# Designing a minibinder against a bacterial TNase-like domain-containing protein

Target sequence: MKHKVTRIIDGDTFEISPNWEFEGQTGNIVRPRGYDAPEWYQDGHRAAKDKLENLILGEEVELKNPIKLTYDRLLCDVYYQEQKLANYFININTPKRL

Starting binder sequence: SKKIKKKLREEARAAVKKRAKSEEEFEDSLLFFEQIIENIPKFSSAEEYLNFLEEQGDYDVQKYSPLVREIVEKYFKLQ

Here is the predicted structure of the unmutated complex.
């Protein structure tokens, strides 16, 4: 099933339509597996958000291999044009703990 | 201001503890609020900082929006 990307929240979080369903729950927020974008207080935060926006906003993606909800986000593999989304973000490296 | 930050960190910890559903969520939320509090002095007012955070776009800022606002506003009130 394909979902349209309706809004970019940050460099590794976005909204979709129609909603995903997972373990009896539904939602519209996705957290792609395979990379971590910089946090708001780190260099590169805006660049990663802009890159994701330029790549997939308004485009269709497929959600595969759902793992769990992290808060209200579905952690899963995301495919865009038959490629894992994470492949477009090779070498993004974000320390969570400074 | 270090006394104020310490007070706010303790308040954030208490609020997060009441909300967190797991040890992982608790620790992640504490790290998030540590960064919120550490960066307050870079801004001249609560609204300047809160507007900056909104403009950045960040899932955790969005998720914790009411508590972030409360903590930031309290800093500038006590300053």
């Amino acid at each position: 099933m394909k979902h349209k990307v309706t809004r970019i929240i940050d460099g590794d979080t976005f909204e979709i339509s129609p909603n995903w369903e997972f373990e009896g729950q539904t939602g519209n927020i996705v957290r792609p597996r395979g990379y971590d974008a910089p946090e708001w207080y780190q260099d590169g935060h805006r660049a990663a958000k802009d890159k994701l926006e330029n790549l997939i906003l308004g485009e269709e993606v497929e959600l595969k291999n759902p793992i769990k909800l992290t808060y209200d986000r579905l952690l899963c593999d995301v495919y865009y044009q038959e490629q894992k989304l994470a492949n477009y973000f090779i070498n993004i490296n974000t320390p969570k703990r400074l | 201001s270090k006394k104020i930050k310490k007070k706010l960190r303790e308040e954030a910890r208490a609020a997060v503890k009441k909300r967190a559903k797991s040890e992982e969520e608790f620790e992640d939320s504490l790290l998030f609020f540590e960064q919120i509090i550490e960066n307050i002095p870079k801004f001249s007012s609560a609204e300047e900082y809160l507007n900056f955070l909104e403009e950045q776009g960040d899932y955790d800022v969005q998720k914790y929006s009411p508590l972030v606002r409360e903590i930031v506003e309290k800093y500038f009130k006590l300053q």

The site on the target, a bacterial TNase-like domain-containing protein, combined aromatic loop residues (Trp40, Tyr41, Tyr71), acidic residues (Asp10, Glu39, Asp72), a strand bearing Arg7, and a helix bearing His45, Arg46 and Lys49. The 79-residue binder met it with helices 2, 3 and 4 and a loop. All structures and binding outcomes described here were computed rather than measured.

Changed residues always belong to the binder, and their contact partners to the target. Each trial was compared with the baseline, the best design up to that point.

## Trial 1

Gln35→Arg and Ile36→Val altered helix 2 residues resting on target Tyr41 and Trp40. Glu55→Arg replaced a residue grazing Arg46, and Gln62→Arg a hydrogen-bond partner of Arg7. Predicted affinity decreased sharply, and the variant could not be placed reliably. Repulsion between the new arginines and the target's may have contributed.

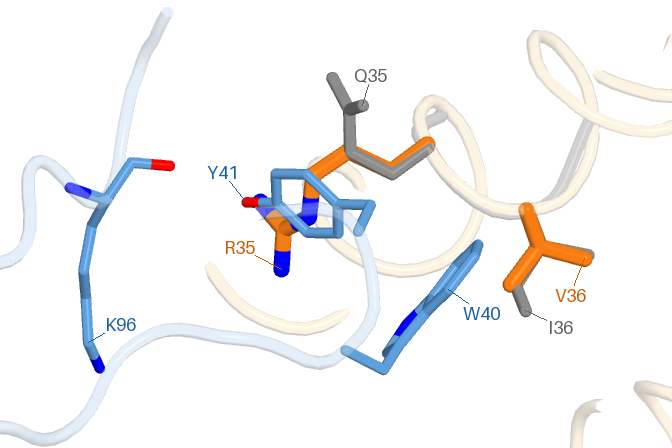
Gln35→Arg and Ile36→Val overlaid on the earlier pose near target Trp40 and Tyr41, with old side chains gray, new ones orange and target residues blue. The close-ups each come from a single predicted structure, whose polar contacts are dashed; only those that persist from model to model count as bonds in the text.

## Trial 2

Leu31→Ala and Leu53→Ala shortened side chains lying against target Arg97 and Trp40. Glu55→Met came with them, as did Gln56→Asn, where the backbone hydrogen-bonded to His45 and Lys49. Predicted binding was greatly reduced, leaving the binder's position uncertain. Lost nonpolar cover for Trp40 was one possible cause.

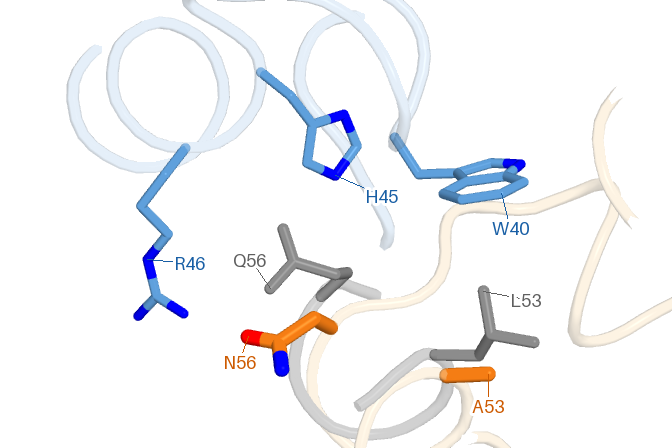
Gln56→Asn and Leu53→Ala overlaid on the earlier pose near target Trp40 and His45.

## Trial 3

Asp28→His and Leu31→Thr replaced a salt bridge and a packing contact with target Arg97. Gln35→Ala lay against Tyr41, and Glu55→Asp beside Arg46. Predicted affinity increased, and this variant became the baseline.

Binder Asp55 made a backbone hydrogen bond to Arg46, and Ala35 still met Tyr41, while His28 and Thr31 only brushed the target. The Arg97 contacts were apparently dispensable, though no single change could be credited.

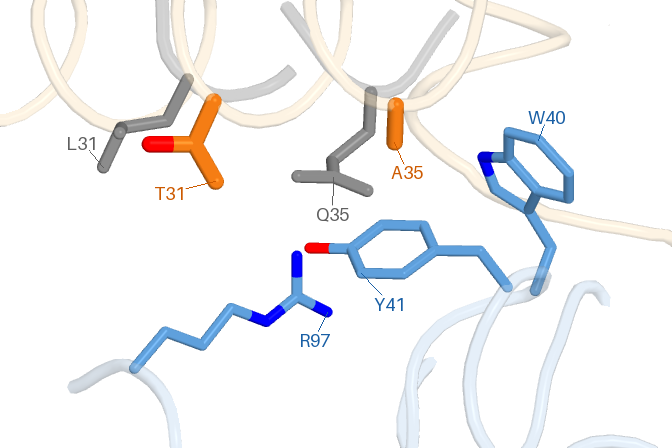
Gln35→Ala and Leu31→Thr with target Trp40, Tyr41 and Arg97.

## Trial 4

Tyr59→Phe removed the hydroxyl from a helix 4 residue that hydrogen-bonded to target Asp72 and lay against Thr13, Ile29 and Arg73. Glu24→Ala, Phe52→Met and Gln62→Lys altered partners of Lys68, Trp40 and Arg7, respectively. The variant was predicted to bind far worse and gave no dependable complex. Losing the hydroxyl or the Lys68 salt bridge could have been costly.

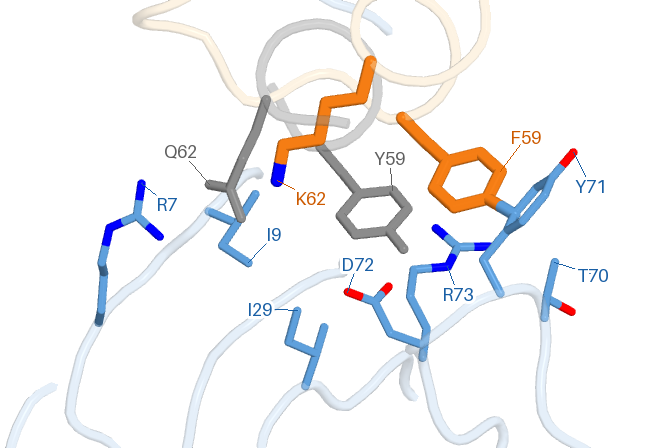
Tyr59→Phe and Gln62→Lys with target Arg7, Ile29, Asp72 and Arg73.

## Trial 5

Asp58→Ser removed a loop charge close to target Asp10 and Glu39. It accompanied His28→Tyr near Glu39, Ile36→Phe against Trp40, and Gln62→Asn at the Arg7 hydrogen bond. Predicted affinity decreased steeply.

Binder Tyr28 reached Tyr71 and Phe36 stayed on Trp40, but Ser58 and Asn62 made only faint contacts. Their shorter reach may have outweighed any relief from repulsion.

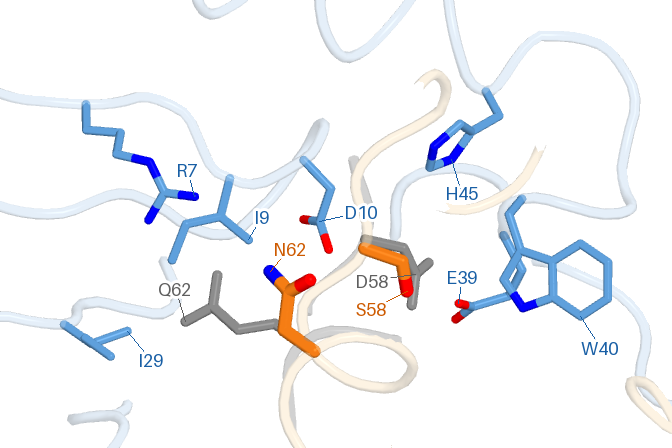
Asp58→Ser and Gln62→Asn with target Arg7, Asp10, Glu39 and Trp40.

## Trial 6

Phe52→Asp and Leu53→Arg put charges where helix 3 covered target Trp40, alongside His28→Lys near Glu39 and Gln56→Phe by His45 and Lys49. Predicted binding was much reduced, and no clear arrangement emerged. Charged groups, which are costly to bury, probably suited the indole ring's surroundings poorly.

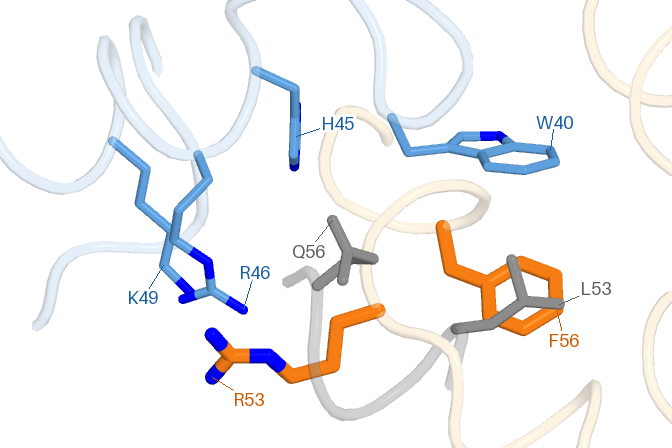
Gln56→Phe and Leu53→Arg overlaid on the earlier pose near target Trp40, His45 and Lys49.

## Trial 7

Ala35→Gln and Asp55→Glu restored the starting residues beside target Tyr41 and Arg46. His28→Gln changed a light contact with Glu39, and Gln62→Ile the partner of Arg7. This combination was predicted to bind worse.

Binder Gln35 still met Tyr41, but Gln28 and Glu55 had no lasting contact, and Ile62 merely grazed Arg7 and Ile9. Losing the hydrogen bonds to both target arginines offered a likely explanation.

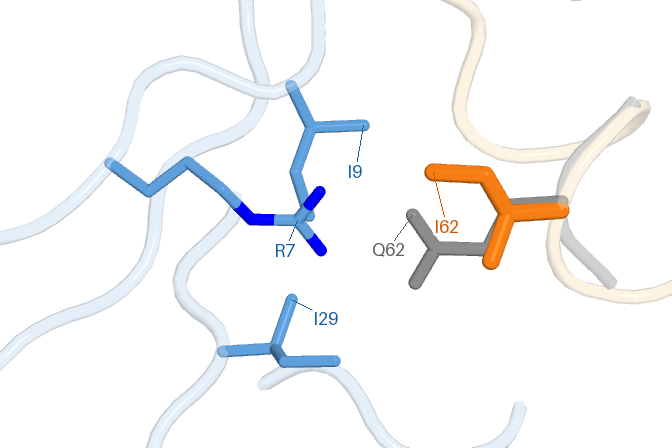
Gln62→Ile with target Arg7, Ile9 and Ile29.

## Trial 8

Phe32→Met replaced a helix 2 ring resting on target Trp40. Glu34→Asn, Tyr64→Phe and Ser65→Lys changed residues without persistent contacts. Predicted binding was improved, and all four were carried forward.

Binder Phe64 settled against Tyr71, while binder Glu25 gained packing with Thr70 and hydrogen bonds with Tyr71. Met32 only skimmed Trp40, and binder Tyr49 drew away from it. A closer fit around Tyr71 plausibly compensated.

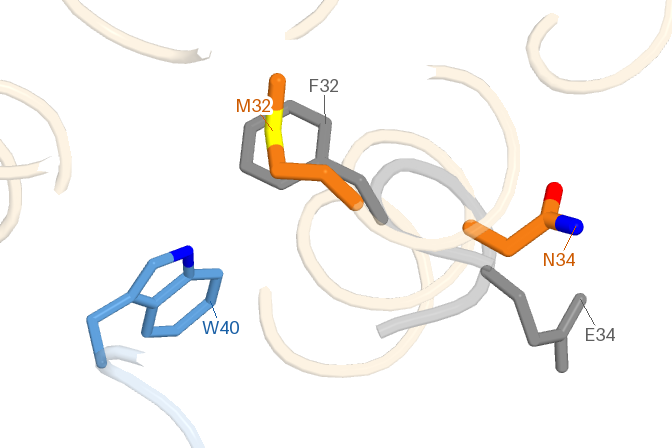
Phe32→Met and Glu34→Asn with target Trp40.

## Trial 9

Glu25→Tyr and Phe64→Tyr altered partners of target Tyr71, and Gly57→Tyr enlarged a loop residue whose backbone bonded to His45. A large decrease in predicted affinity followed. With no trustworthy structure, crowding at Tyr71 or strain in the binder's loop remained conjecture.

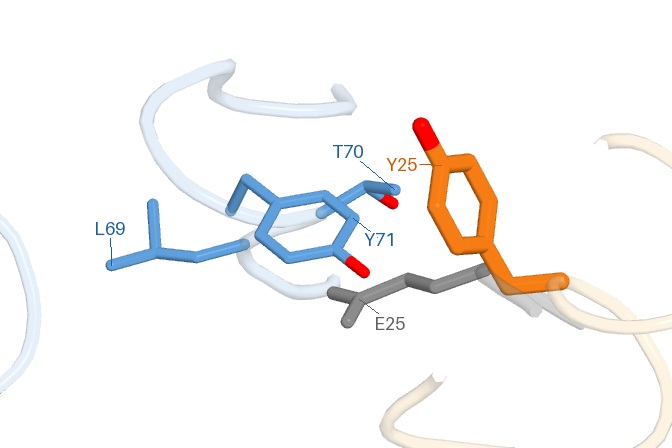
Glu25→Tyr with target Leu69, Thr70 and Tyr71.

## Trial 10

Tyr59→Ala removed a ring nestled among target Ile9, Thr13, Ile29, Tyr71, Asp72 and Arg73. His28→Arg lay near Glu39, and Ala35→Leu against Tyr41. The variant was predicted to bind much worse, with its placement unresolved. A methyl group presumably could not fill the ring's space.

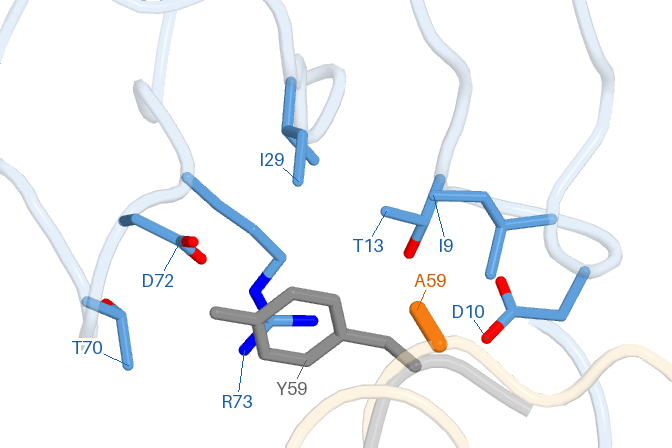
Tyr59→Ala overlaid on the earlier pose near target Thr13, Ile29, Asp72 and Arg73.

## Trial 11

Ile36→Leu reshaped a side chain lying on target Trp40, and Tyr49→Phe one that scarcely reached it. Leu30→Val changed a residue with no regular partner. Predicted affinity increased, making this the new baseline.

Binder Leu36, Phe49 and Val61 all lay against Trp40, although Gln56 no longer did. A more nonpolar enclosure for the indole was the likely benefit.

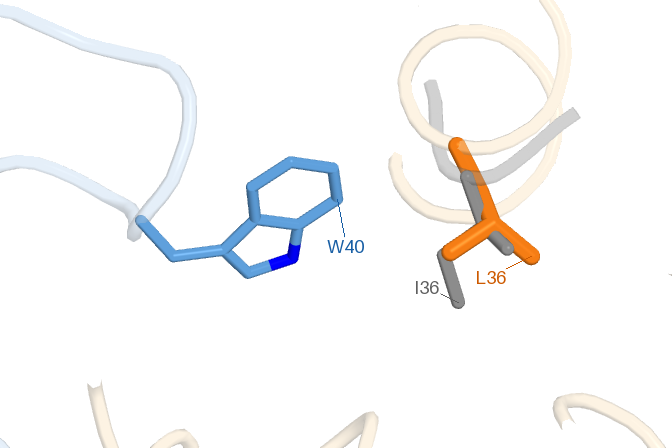
Ile36→Leu with target Trp40.

## Trial 12

Leu36→Arg and Phe64→Leu replaced residues resting on target Trp40 and Tyr71, while Thr31→Leu changed one brushing Tyr41 and Leu98. Predicted binding was severely reduced, and no reliable complex resulted. The arginine may have disrupted the nonpolar cluster around Trp40.

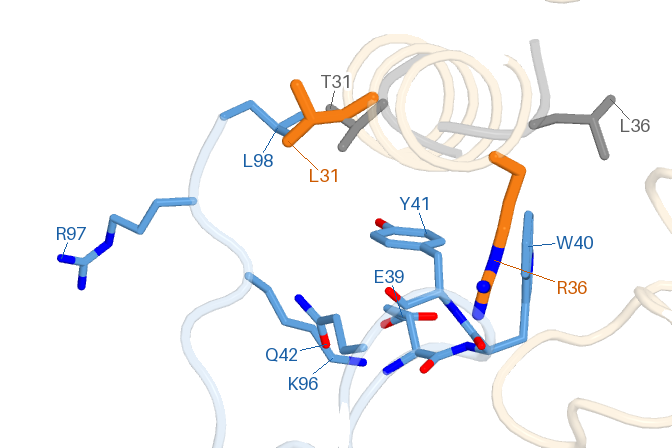
Thr31→Leu and Leu36→Arg overlaid on the earlier pose near target Trp40, Tyr41 and Leu98.

## Trial 13

Phe49→Leu and Asp58→Asn altered neighbors of target Trp40, the latter also near Asp10 and Glu39. Ala35→Ile faced Tyr41, and Glu27→Asp changed a residue without a stable contact. Predicted affinity decreased markedly.

Binder Asn58 hydrogen-bonded to Glu39 and Ile35 remained on Tyr41, but Leu49 and Val61 lost hold of Trp40. The new bond apparently could not offset the thinner packing.

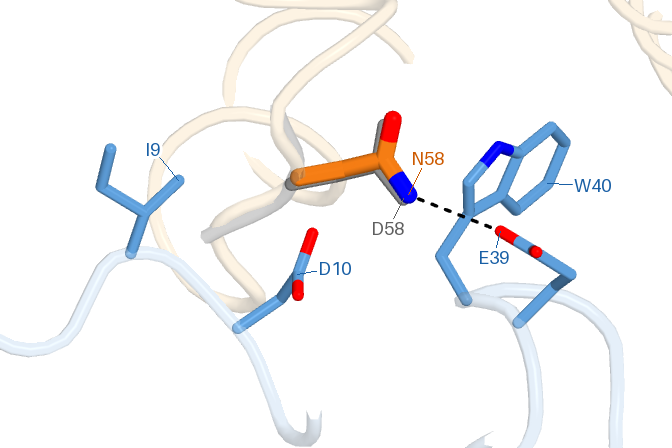
Asp58→Asn with target Asp10, Glu39 and Trp40.

## Trial 14

Phe49→Trp and Phe64→Tyr enlarged the side chains against target Trp40 and Tyr71, and His28→Glu placed an acid near Glu39. The result was predicted to bind far worse.

Binder Trp49 still met Trp40, but Glu28 and Tyr64 were disengaged, and Glu25 lost its Thr70 packing and Tyr71 hydrogen bonds. This mirrored trial 8, suggesting that a hydroxyl at position 64 disturbed this patch.

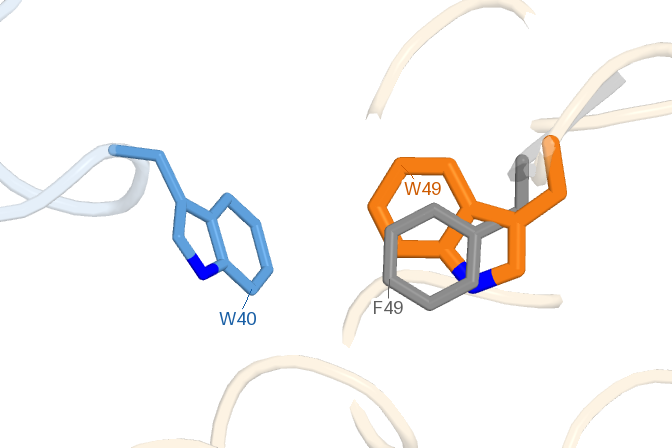
Phe49→Trp with target Trp40.

## Trial 15

Glu25→Gln and Lys63→Met changed partners of target Tyr71, the lysine also forming a salt bridge with Asp72. Gln56→Asn lay by His45 and Lys49, and Asp58→Glu against Trp40. Predicted binding was strongly reduced.

Binder Glu58 gained a hydrogen bond to Trp40 but stayed near acidic Glu39. Gln25 lacked the Tyr71 hydrogen bonds, Asn56 lacked the Lys49 bond, and the salt bridges to target Asp72 and Arg46 disappeared. These polar losses probably added up.

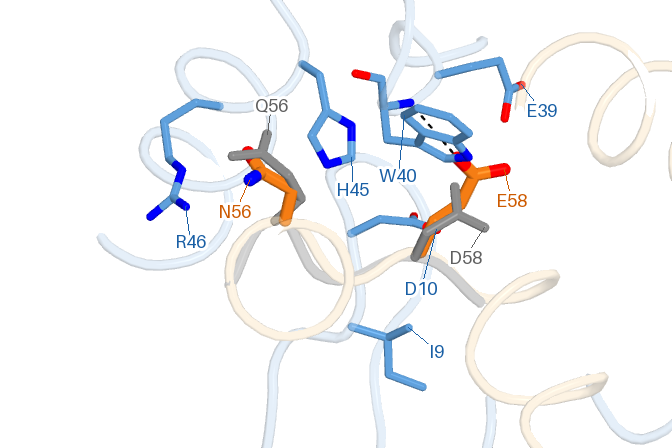
Asp58→Glu and Gln56→Asn with target Glu39, Trp40 and His45.

## Trial 16

Tyr59→Ala again removed the ring beside target Asp72, now with Ala35→Gly, Asp58→Asn and Gln62→Lys at contacts with Tyr41, Trp40 and Arg7. Predicted affinity decreased greatly, and the binding geometry was undetermined. As in trial 10, the missing ring was a likely contributor.

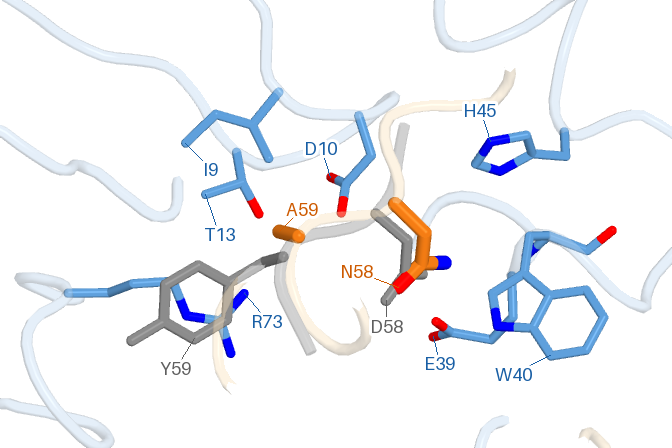
Tyr59→Ala and Asp58→Asn overlaid on the earlier pose near target Asp10, Thr13, Trp40 and Arg73.

## Trial 17

Asp55→Tyr and Gln62→Met replaced a salt bridge to target Arg46 and a hydrogen bond to Arg7. Asp58→Leu lay against Trp40, and Thr31→Tyr near Tyr41. The variant was predicted to bind much worse and found no convincing placement, perhaps because both arginines lost complementary side chains.

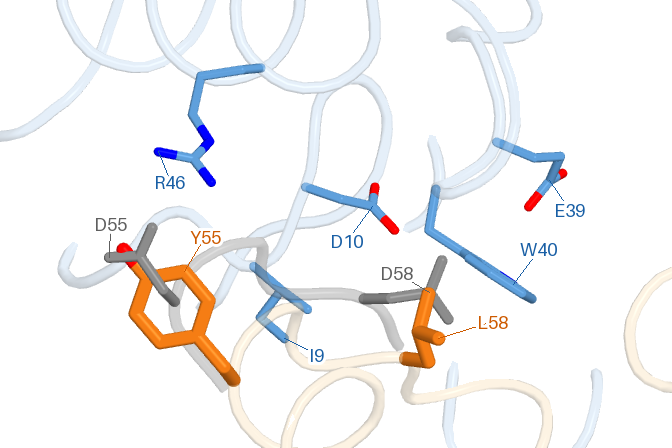
Asp58→Leu and Asp55→Tyr with target Asp10, Glu39, Trp40 and Arg46.

## Trial 18

Met32→Arg and Asp58→Ala altered residues on target Trp40, while Gln56→Glu and Gly57→Pro changed those whose backbones bonded to His45. Predicted binding was sharply reduced.

Binder Arg32 formed a salt bridge with Glu39, and Pro57 kept its backbone bond. However, Glu56 lost its hydrogen bonds, Asp55 its Arg46 salt bridge, and Val61 its Trp40 contact. The end of helix 3 and the adjoining loop may have shifted.

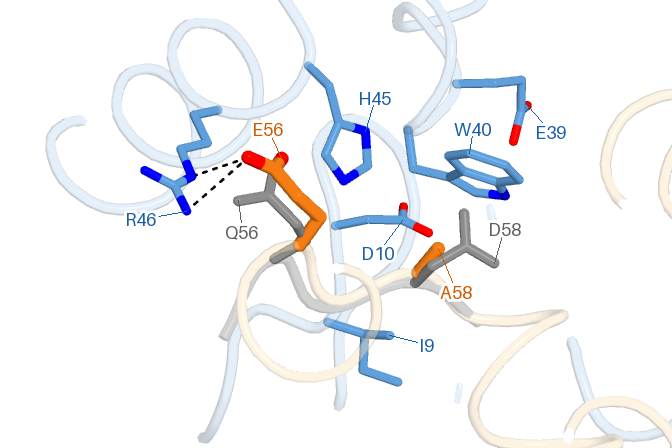
Gln56→Glu and Asp58→Ala with target Glu39, Trp40, His45 and Arg46.

## The final design and what the target wants

The best design came from trial 11 and included the changes from trials 3 and 8. It was predicted to bind far better than the starting design, with a confidently modelled interface.

Final binder sequence: SKKIKKKLREEARAAVKKRAKSEEEFEHSVTMFNALIENIPKFSSAEEFLNFLEDQGDYDVQKFKPLVREIVEKYFKLQ

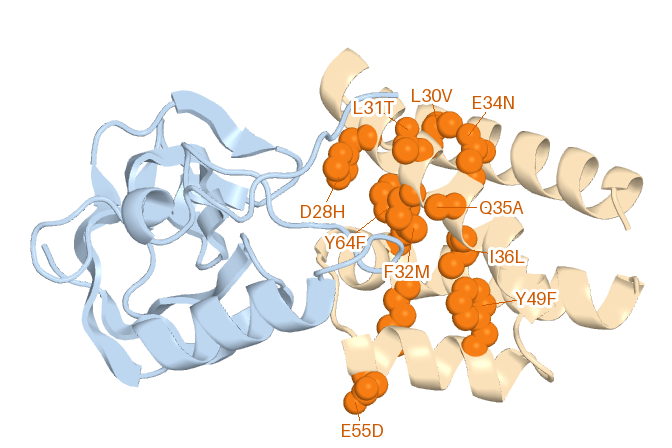
The final complex, with the target pale blue, the binder pale orange, and side chains differing from the start as orange spheres.

Because changes always came in groups, preferences at single positions remain inferences. The predictions favored a largely nonpolar enclosure for target Trp40, built from binder Met32, Leu36, Phe49, Phe52, Leu53 and Val61, with a small Ala35 against Tyr41. They also favored tyrosine at binder position 59, offering broad packing and hydrogen bonds to Asp72, and Phe64 and Glu25 around target Tyr71.

Around these rings, the favored design paired binder Glu24 with Lys68, Asp55 with Arg46, Gln62 with Arg7, and Lys63 with Asp72. It kept binder Gln56, Gly57 and Asp58 intact. Although Asp58 sat near target acids, every variant replacing it fared far worse.

The predictions argued against charges or much smaller side chains in the nonpolar cluster around Trp40, a hydroxyl on binder Phe64, replacement of Tyr59, and loss of the polar partners of target Arg7 and Arg46.